# Nanobody substitutions against a bacterial protein-tyrosine-phosphatase

Target, a bacterial protein-tyrosine-phosphatase: MNILIVCTANINRSYMAERILKGHLKKGGEKHIHVSSAALLDMKGADADPVAAGLLMENGYDGSGHRSSFLTDRQIDQADLILVMENSQKRLVLDRFPKADGRVRLLKSYSENYSDADPDIQDPYRMSIYHYRVCFSEIYLSVQGLLESLSKRGQR

Starting nanobody (both chains numbered sequentially): EVQLVESGGGLVQPGGSLRLSCAASGRLSNIIGMGWYRQAPGKGRELVAGINHGGDTTGYADSVKGRFTISRDNAKNTLYLQMNSLRPEDTAVYYCAFRKIVRRGRRVGFSEYWGQGTLVTVSS

Co-folded model of the target and the binder:
């Protein structure tokens, strides 16, 4: 199973989500689940945001070696599940890659306290450390819900 | 609501070893991560090592990688830092921190709890 996580620049939100999910899948022995991340904008291989990398590290996740990856047709073709941070990003992915229809979901929809009235994980870029930590926490909770969903599939 | 007490600091020669402990008490549910930080005189506080709640994934600052090991004992609610091959530049006050996720309705936030610190001096 291939999971592709997408945000605008792939230096904050999708980067953090990928690394948190990988960390827990490695622990759980889910060797058939592969995770990658990509950007809607071509950031020309930009490094991760240092604040996001620091948040990963201080919570015991591997933040090293990340380069932003521009979203390609091949990545879309290979993905079984495509996760986005915002409804607007879902529309952009489907506009650019209509073949992804039915495979694109909001990451936040996996959170236990998800509401259609508050569906997005907001971009923390250039905001305060408080905004980055809230973003990290929302992603963490959404990934925990995703992990529970993946575990139930494996049991059935 | 979380109290943290560091111990195990002291004076040690270069090349020596110390083991720091961080005893946690209080409301420990919903902890997602823990870490060690240090602050040398005249410098800002820097991350040394982090560990997730499950204790199975860790991160290290480049300056300590291969020399320091973070670990935890869930039964004792204690976080450890094993420091080997100590150098004079490791001299600092060492702090532990625990992080919790806080949810109030749809709002998501976090709380960060710090200990008082323990002094490590590496000198001849």
């Amino acid at each position: 199973m291939n999971i592709l996580i997408v945000c605008t620049a792939n230096i904050n939100r999708s980067y953090m989500a990928e690394r948190i999910l990988k960390g827990h899948l490695k622990k759980g022995g889910e060797k058939h689940i592969h995770v990658s991340s990509a950007a809607l904008l071509d950031m020309k291989g930009a490094d991760a945001d240092p604040v996001a990398a620091g948040l990963l590290m201080e919570n015991g996740y591997d933040g090293s070696g990340h380069r932003s990856s521009f979203l390609t047709d091949r990545q879309i073709d290979q993905a079984d599940l495509i996760l986005v941070m915002e409804n607007s990003q879902k529309r952009l992915v489907l506009d650019r890659f209509p073949k992804a229809d039915g495979r694109v979901r909001l990451l936040k929809s996996y959170s236990e306290n998800y509401s259609d009235a508050d569906p997005d994980i907001q971009d923390p870029y250039r905001m305060s450390i408080y905004h980055y930590r809230v973003c990290f926490s929302e992603i963490y909770l959404s990934v925990q819900g995703l992990l529970e969903s993946l575990s139930k599939r494996g049991q059935r | 609501e979380v109290q943290l007490v560091e111990s195990g600091g002291g004076l040690v020669q270069p090349g020596g070893s110390l083991r720091l402990s961080c005893a946690a008490s209080g409301r420990l549910s919903n902890i997602i991560g823990m870490g060690w930080y240090r602050q040398a005189p005249g410098k800002g506080r820097e991350l040394v090592a982090g560990i997730n709640h499950g204790g199975d994934t860790t991160g290290y600052a480049d300056s300590v990688k291969g020399r320091f090991t973070i670990s935890r004992d869930n039964a004792k609610n204690t976080l450890y830092l094993q420091m080997n091959s100590l150098r004079p530049e490791d001299t600092a006050v060492y702090y532990c921190a625990f992080r919790k996720i806080v949810r109030r309705g749809r709002r998501v936030g976090f709380s960060e709890y710090w200990g008082q610190g323990t002094l490590v001096t590496v000198s001849s």

All structures and binding effects described here were computed, not measured, and remain predictions however reasonable they seem.

## Step 1: isoleucine 101 to phenylalanine

In the starting design, which was the first template, Ile101 of CDR3 rested against the target's helical Ser137, Tyr140 and Leu141. The phenylalanine variant ranked far lower. It could not be placed reliably on the target, perhaps because a rigid ring did not fit where the smaller, branched side chain had.

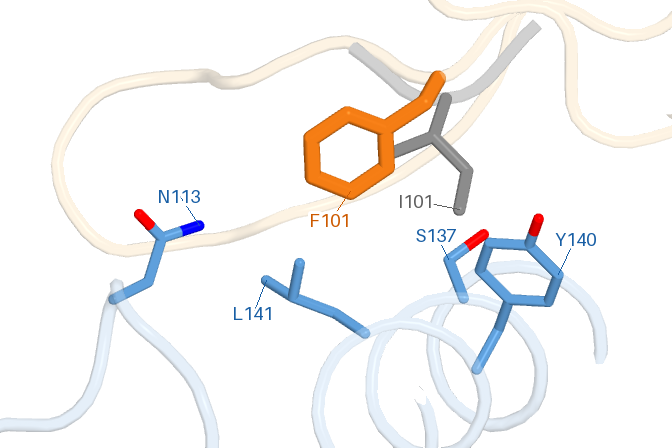
Isoleucine 101 to phenylalanine near target Ser137, Tyr140 and Leu141, with the old side chain gray, the new one orange and target residues blue. Throughout, dashed lines are the polar contacts of just the one model drawn; the discussion ignores those that don't recur across predictions.

## Step 2: phenylalanine 110 to tyrosine and glutamate 112 to glutamine

In CDR3, Phe110 lay against target Arg133, while Glu112 formed a salt bridge with that arginine but sat near the like-charged target Glu58. This pair ranked far higher and became the template.

Tyr110 contacted target Leu55, Arg133 and Phe136 and hydrogen-bonded to Glu58 and Asn59, whereas Gln112 only grazed Glu58 and Arg133. Binder Ile32 and Arg99 also reached target Asn59. The added hydroxyl and relief of charge repulsion may both have helped, but neither was tested alone.

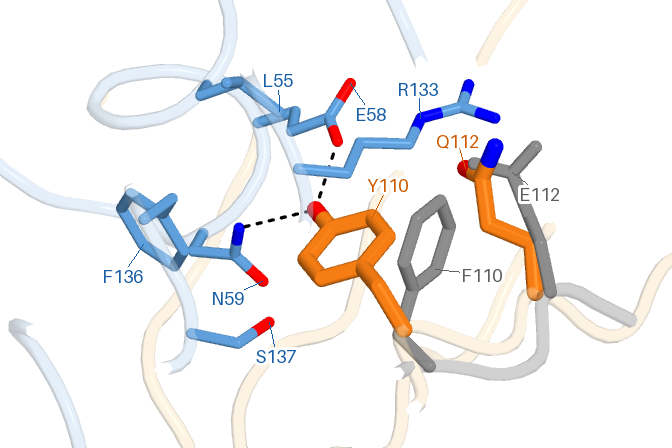
Phenylalanine 110 to tyrosine and glutamate 112 to glutamine near target Leu55, Glu58, Asn59, Arg133 and Phe136.

## Step 3: arginine 99 to glutamate and glycine 109 to glutamate

Arg99 of CDR3 formed a salt bridge with target Glu58 and hydrogen-bonded to its backbone and to Asn59; Gly109 scarcely reached target Ser137. The variant ranked far below the template.

Glu99 still touched Asn59 but put a negative charge beside Glu58, and Glu109 found no lasting partner. Binder Asn52 lost its backbone bond to target Asn59, although Gln112 gained bonds to target Glu58 and Arg133. Repulsion at position 99 was a likely, though not isolated, cause.

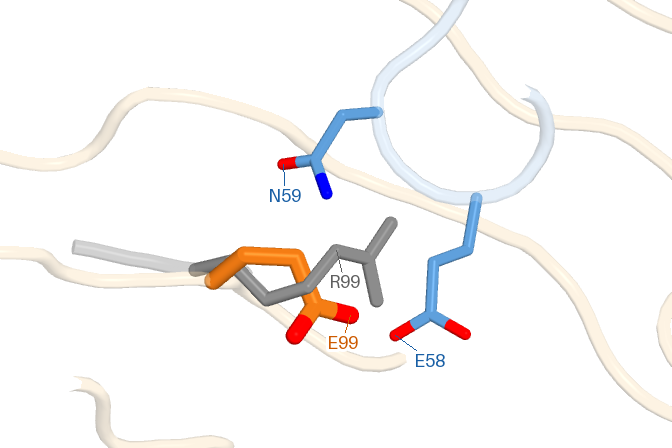
Arginine 99 to glutamate beside target Glu58 and Asn59.

## Step 4: glycine 59 to tyrosine and isoleucine 101 to asparagine

Gly59 of CDR2 brushed target Met57 and Gly60, and Ile101 sat against target Phe136, Ser137, Tyr140 and Leu141. The result ranked far lower, with no dependable binding mode. A polar amide probably suited that largely hydrophobic patch poorly, though the tyrosine may have contributed.

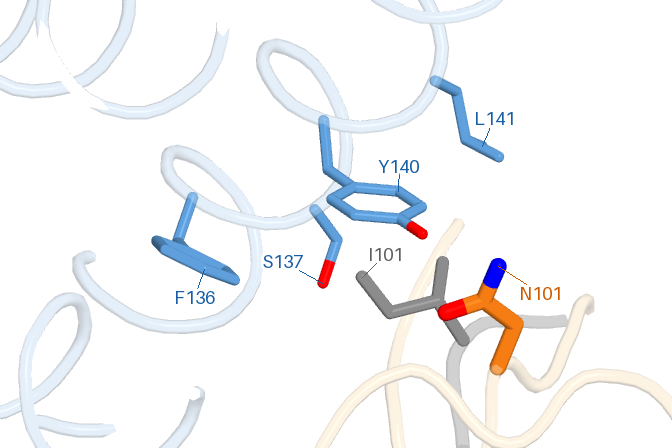
Isoleucine 101 to asparagine, superimposed on the template's pose, with target Phe136, Ser137, Tyr140 and Leu141.

## Step 5: asparagine 52 to serine

Asn52 of CDR2 shared a backbone-to-backbone hydrogen bond with target Asn59. The ranking was essentially unchanged, and the template was kept. Ser52 made the same bond, as expected for a contact that does not use the side chain.

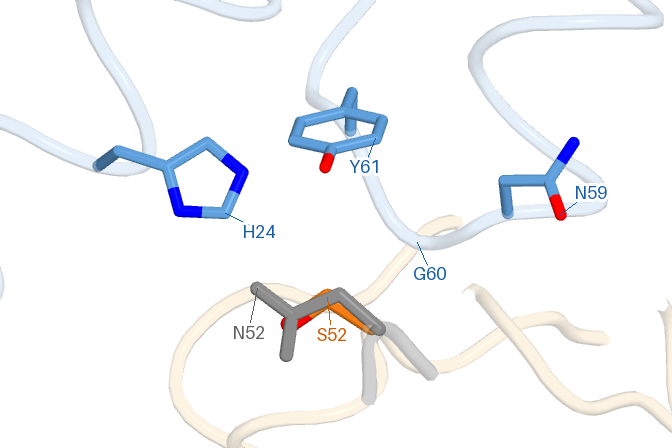
Asparagine 52 to serine near target His24, Asn59, Gly60 and Tyr61.

## Step 6: glycine 50 to asparagine and threonine 58 to glutamate

In CDR2, Gly50 lightly touched target Met57, Glu58 and Gly60, and Thr58 bonded backbone to backbone with Gly60. Together the substitutions ranked far lower and left the complex uncertain. A side chain at position 50 may have crowded this close approach, or the new acid may have been unwelcome near target Glu58.

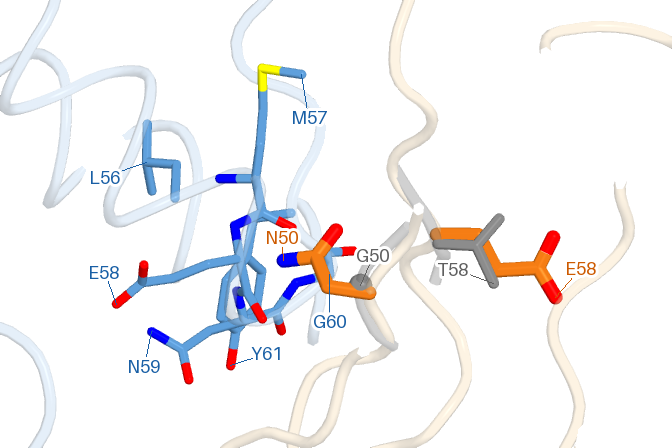
Glycine 50 to asparagine and threonine 58 to glutamate, superimposed on the template's pose, along target Leu56 to Tyr61.

## Step 7: glycine 50 to lysine and arginine 106 to leucine

Gly50 again lay close to target Met57, Glu58 and Gly60, while Arg106 of CDR3 skimmed the target's loop residues Ala117 and Asp118. This design ranked far lower. No reliable placement emerged. Two different side chains at position 50 had now accompanied the same result, suggesting a lack of room, although each came with another substitution.

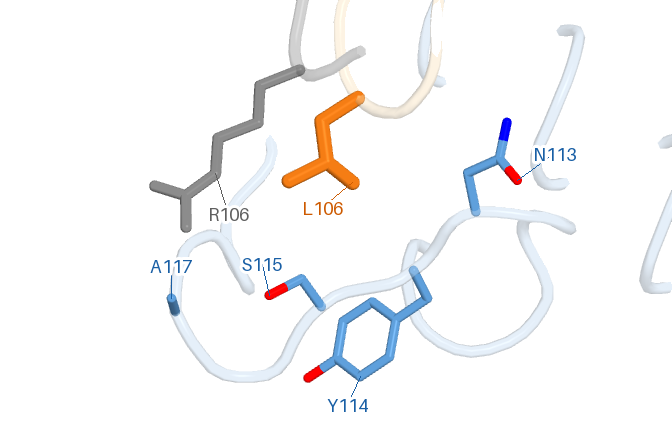
Arginine 106 to leucine, superimposed on the template's pose, near target Asn113, Tyr114, Ser115 and Ala117.

## Step 8: glycine 54 to aspartate and threonine 57 to asparagine

Gly54 of CDR2 had no persistent target contact; nearby Thr57 touched target Gly23 and hydrogen-bonded to the Gly60 backbone. The variant ranked higher and was adopted as the template.

Asp54 formed a salt bridge with target Lys27. Asn57 hydrogen-bonded to target Lys26 and the Gly23 backbone and lay against Gly23 and Tyr61, and binder Asn52 also met Tyr61. An acid and an amide plausibly complemented this lysine-bearing helix, but their shares were not separated.

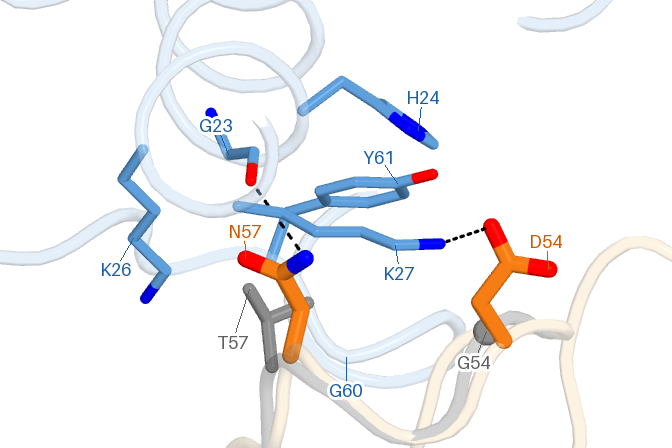
Glycine 54 to aspartate and threonine 57 to asparagine near target Gly23, Lys26, Lys27 and Tyr61.

## Step 9: arginine 99 to asparagine

Arg99 held its salt bridge to target Glu58 and its hydrogen bonds to the Glu58 backbone and Asn59. Asparagine ranked higher, and this design became the template.

Asn99 gave up the salt bridge but kept both hydrogen bonds and settled against Asn59. Binder Gln112 gained bonds to target Glu58 and Arg133, and binder Ile32 reached target Phe136. The positive charge was thus dispensable; a compact, neutral side chain may have made room for its neighbors without the repulsion inferred for glutamate.

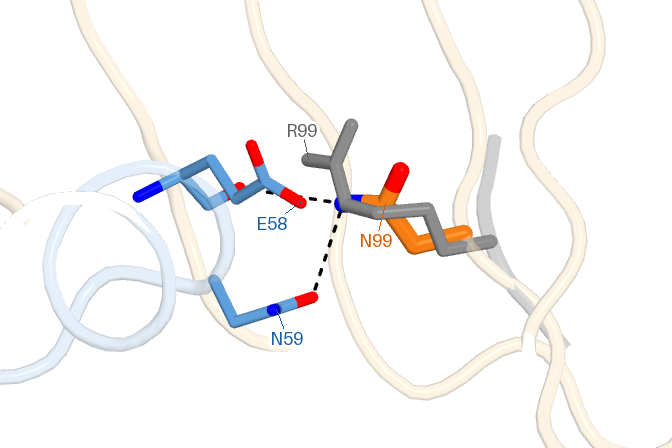
Arginine 99 to asparagine beside target Glu58 and Asn59.

## Step 10: aspartate 56 to glutamate and tyrosine 110 to asparagine

Asp56 of CDR2 formed a salt bridge with target Lys27, and Tyr110 spanned target Leu55, Glu58, Asn59, Arg133 and Phe136. The pair ranked lower than the template.

Glu56 touched Lys27 without the salt bridge. Asn110 retained only Arg133 and added a bond to target Ser137. Binder Ile32 and Asn99 lost their packing against target Asn59, and Asn99 bonded to the Glu58 side chain instead of its backbone. Losing the ring's reach, the salt bridge, or both could explain the drop.

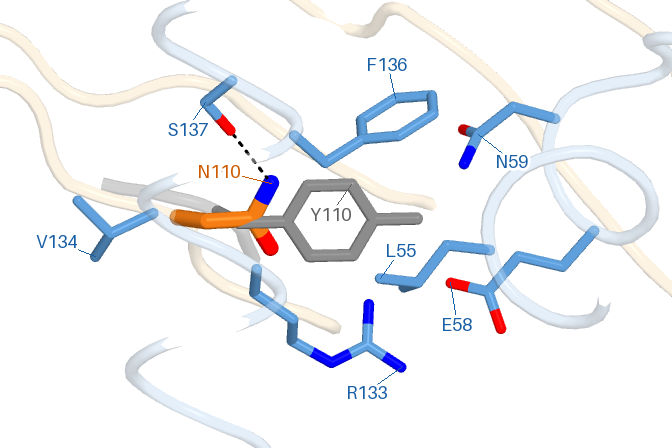
Tyrosine 110 to asparagine among target Leu55, Glu58, Asn59, Arg133, Phe136 and Ser137.

## Step 11: asparagine 52 to aspartate

Binder Asn52 now touched target Tyr61 as well as bonding to the Asn59 backbone. Aspartate ranked about level with the template and was not retained. It lost the Tyr61 contact but, like serine, preserved the backbone bond, which seemed to matter more.

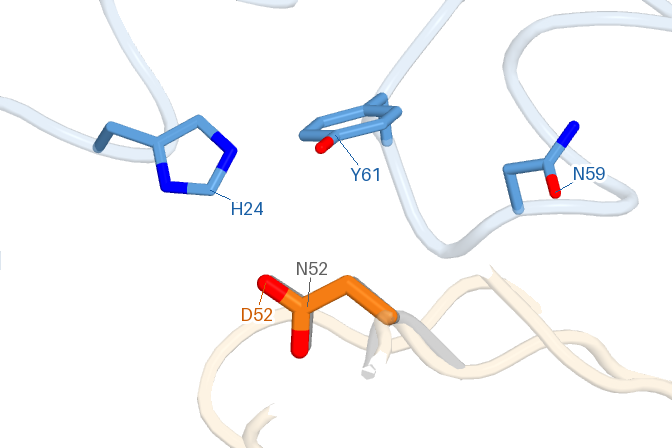
Asparagine 52 to aspartate near target His24, Asn59 and Tyr61.

## Step 12: asparagine 57 to isoleucine and arginine 103 to tyrosine

Asn57 hydrogen-bonded to target Gly23 and Lys26 and touched Tyr61; Arg103 of CDR3 bonded to target Ser111 and lay against Asn113. The ranking hardly moved, so the template stood.

Ile57 nestled against target Gly23, His24, Lys27 and Tyr61, and Tyr103 against target Leu141. Binder Thr58 lost its backbone bond to target Gly60, while the binder's Gly33 backbone gained one to target Asn59. New packing may have offset the lost hydrogen bonds.

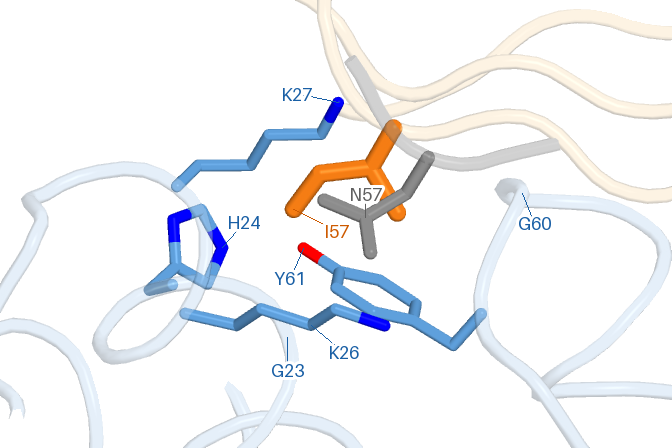
Asparagine 57 to isoleucine near target Gly23, His24, Lys26, Lys27 and Tyr61.

## Step 13: threonine 58 to arginine

Binder Thr58 engaged target Gly60 through the backbones of both residues. Arginine ranked neither higher nor lower and was set aside. The bond persisted, and the longer side chain added no contact.

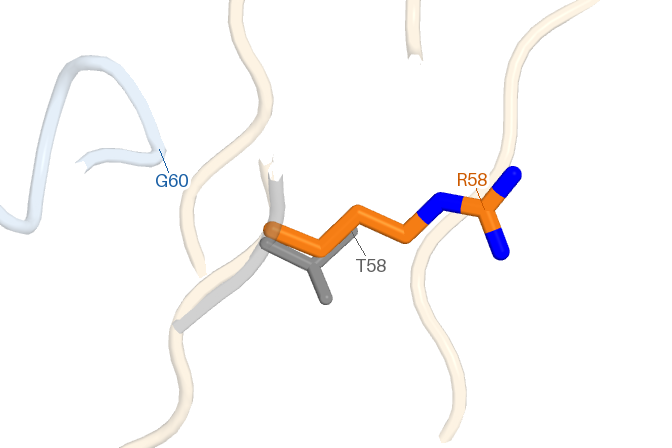
Threonine 58 to arginine beside target Gly60.

## Step 14: arginine 103 to isoleucine and glycine 109 to glutamate

Arg103 contacted target Ser111 and Asn113, and Gly109 lay just within reach of target Ser137. The design ranked much like the template, which remained in place.

Ile103 leaned on target Glu112, Asn113 and Leu141, and Glu109 again had no stable partner. Binder Val108 shifted from target Glu138 to Val134, and binder Gln112 lost its bond to target Glu58. The apparent tolerance of Glu109 pointed further to Glu99 as the problem in step 3.

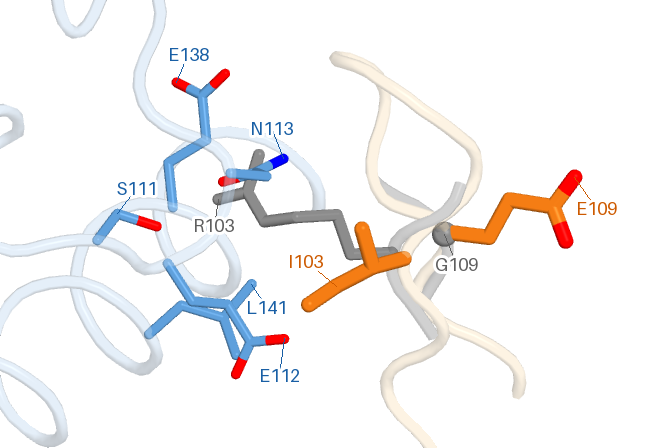
Arginine 103 to isoleucine and glycine 109 to glutamate near target Ser111, Glu112, Asn113, Glu138 and Leu141.

## Step 15: glycine 59 to arginine and valine 108 to leucine

Gly59 had only marginal contact with target Met57 and Gly60, while Val108 of CDR3 rested on target Ser137 and Glu138. No appreciable change in rank followed, and neither substitution was kept.

Arg59 lay along target Gly60 to Asp62, forming a salt bridge with Asp62, and Leu108 additionally reached target Leu141. These gains may have been canceled as binder Ile32 left target Phe136 and binder Arg103 lost its bond to target Ser111.

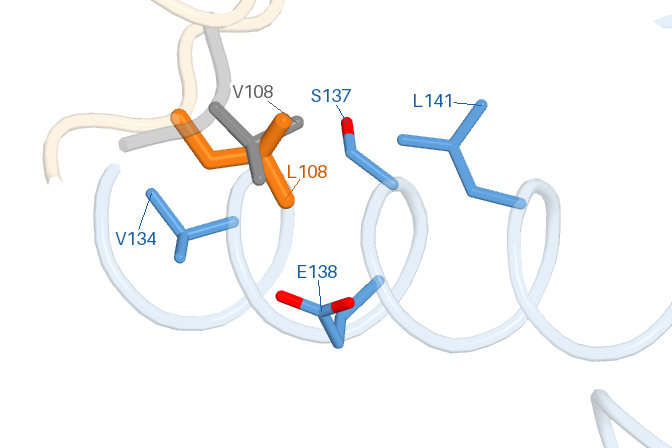
Valine 108 to leucine near target Val134, Ser137, Glu138 and Leu141.

## Step 16: isoleucine 32 to glutamate and isoleucine 51 to proline

Ile32 of CDR1 sat against target Asn59, Phe136 and Tyr140, and Ile51 of CDR2 grazed target Glu58 to Gly60. The variant ranked far lower. Its position on the target was unresolved. A charge against aromatic rings could have been costly, as could a proline distorting the strand next to binder Asn52.

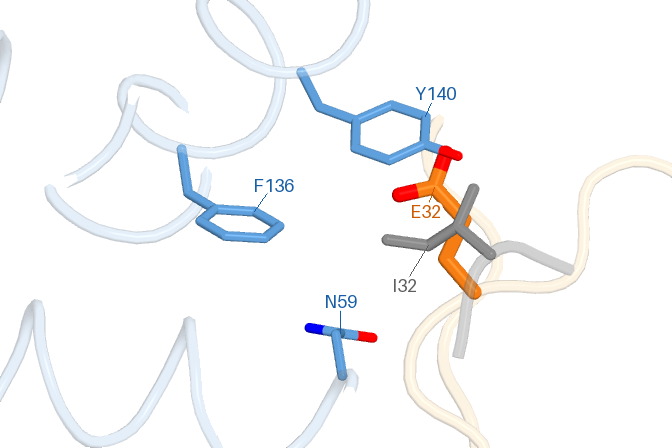
Isoleucine 32 to glutamate, superimposed on the template's pose, with target Asn59, Phe136 and Tyr140.

## Step 17: glycine 59 to aspartate and valine 108 to isoleucine

Gly59 bordered target Met57 and Gly60, and Val108 touched target Ser137 and Glu138. This pair ranked on a par with the template and was not carried forward.

Asp59 met target Met57 but approached the like-charged Asp62, Ile108 contacted target Glu138 and Leu141, and binder Arg103 moved off target Asn113. With opposite charges giving similar results, position 59 appeared permissive.

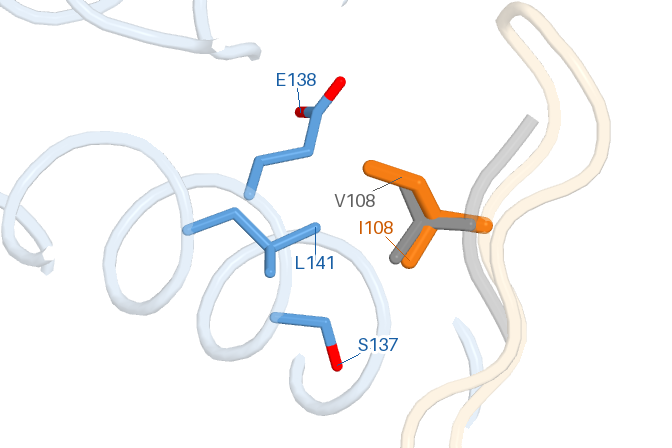
Valine 108 to isoleucine near target Ser137, Glu138 and Leu141.

## Final design and the target's preferences

The best design was the template from step 9, carrying Asp54, Asn57, Asn99, Tyr110 and Gln112. It ranked far higher than the starting nanobody, and its interface was predicted with confidence.

Final sequence: EVQLVESGGGLVQPGGSLRLSCAASGRLSNIIGMGWYRQAPGKGRELVAGINHDGDNTGYADSVKGRFTISRDNAKNTLYLQMNSLRPEDTAVYYCAFNKIVRRGRRVGYSQYWGQGTLVTVSS

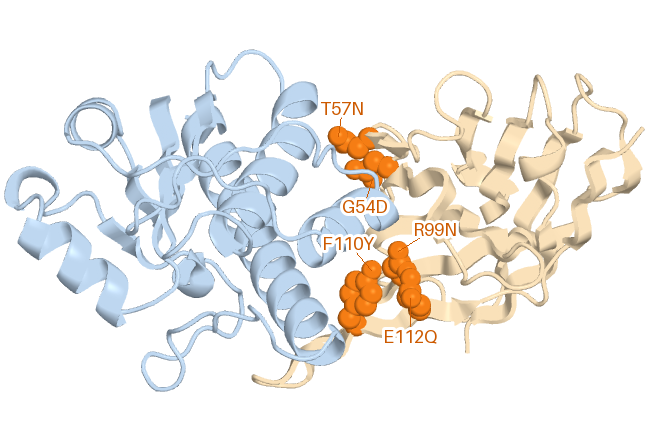
The final complex, with the target pale blue, the binder pale orange and side chains differing from the start shown as orange spheres.

Around target Glu58 and Asn59, the predictions favored neutral hydrogen-bonding side chains: Asn99, and Tyr110 together with Gln112, which both also reached target Arg133. Framework Tyr37 and Leu47, never varied, contacted target Glu58 too. The target's Phe136, Tyr140 and Leu141 were best covered by the aliphatic Ile32 and Ile101. Near target Lys26 and Lys27, the favored combination was Asp54, Asp56 and Asn57, although isoleucine at 57 was tolerated in one pairing.

Binder positions 52 and 58 bonded through their backbones and accepted other side chains, while positions 59, 103, 108 and 109 varied with little net effect. The predictions argued against phenylalanine at binder position 101 and, less directly because the substitutions were paired, against an acid at 99, polar or charged residues at 32 and 101, a side chain at 50, proline at 51 and loss of the ring at 110.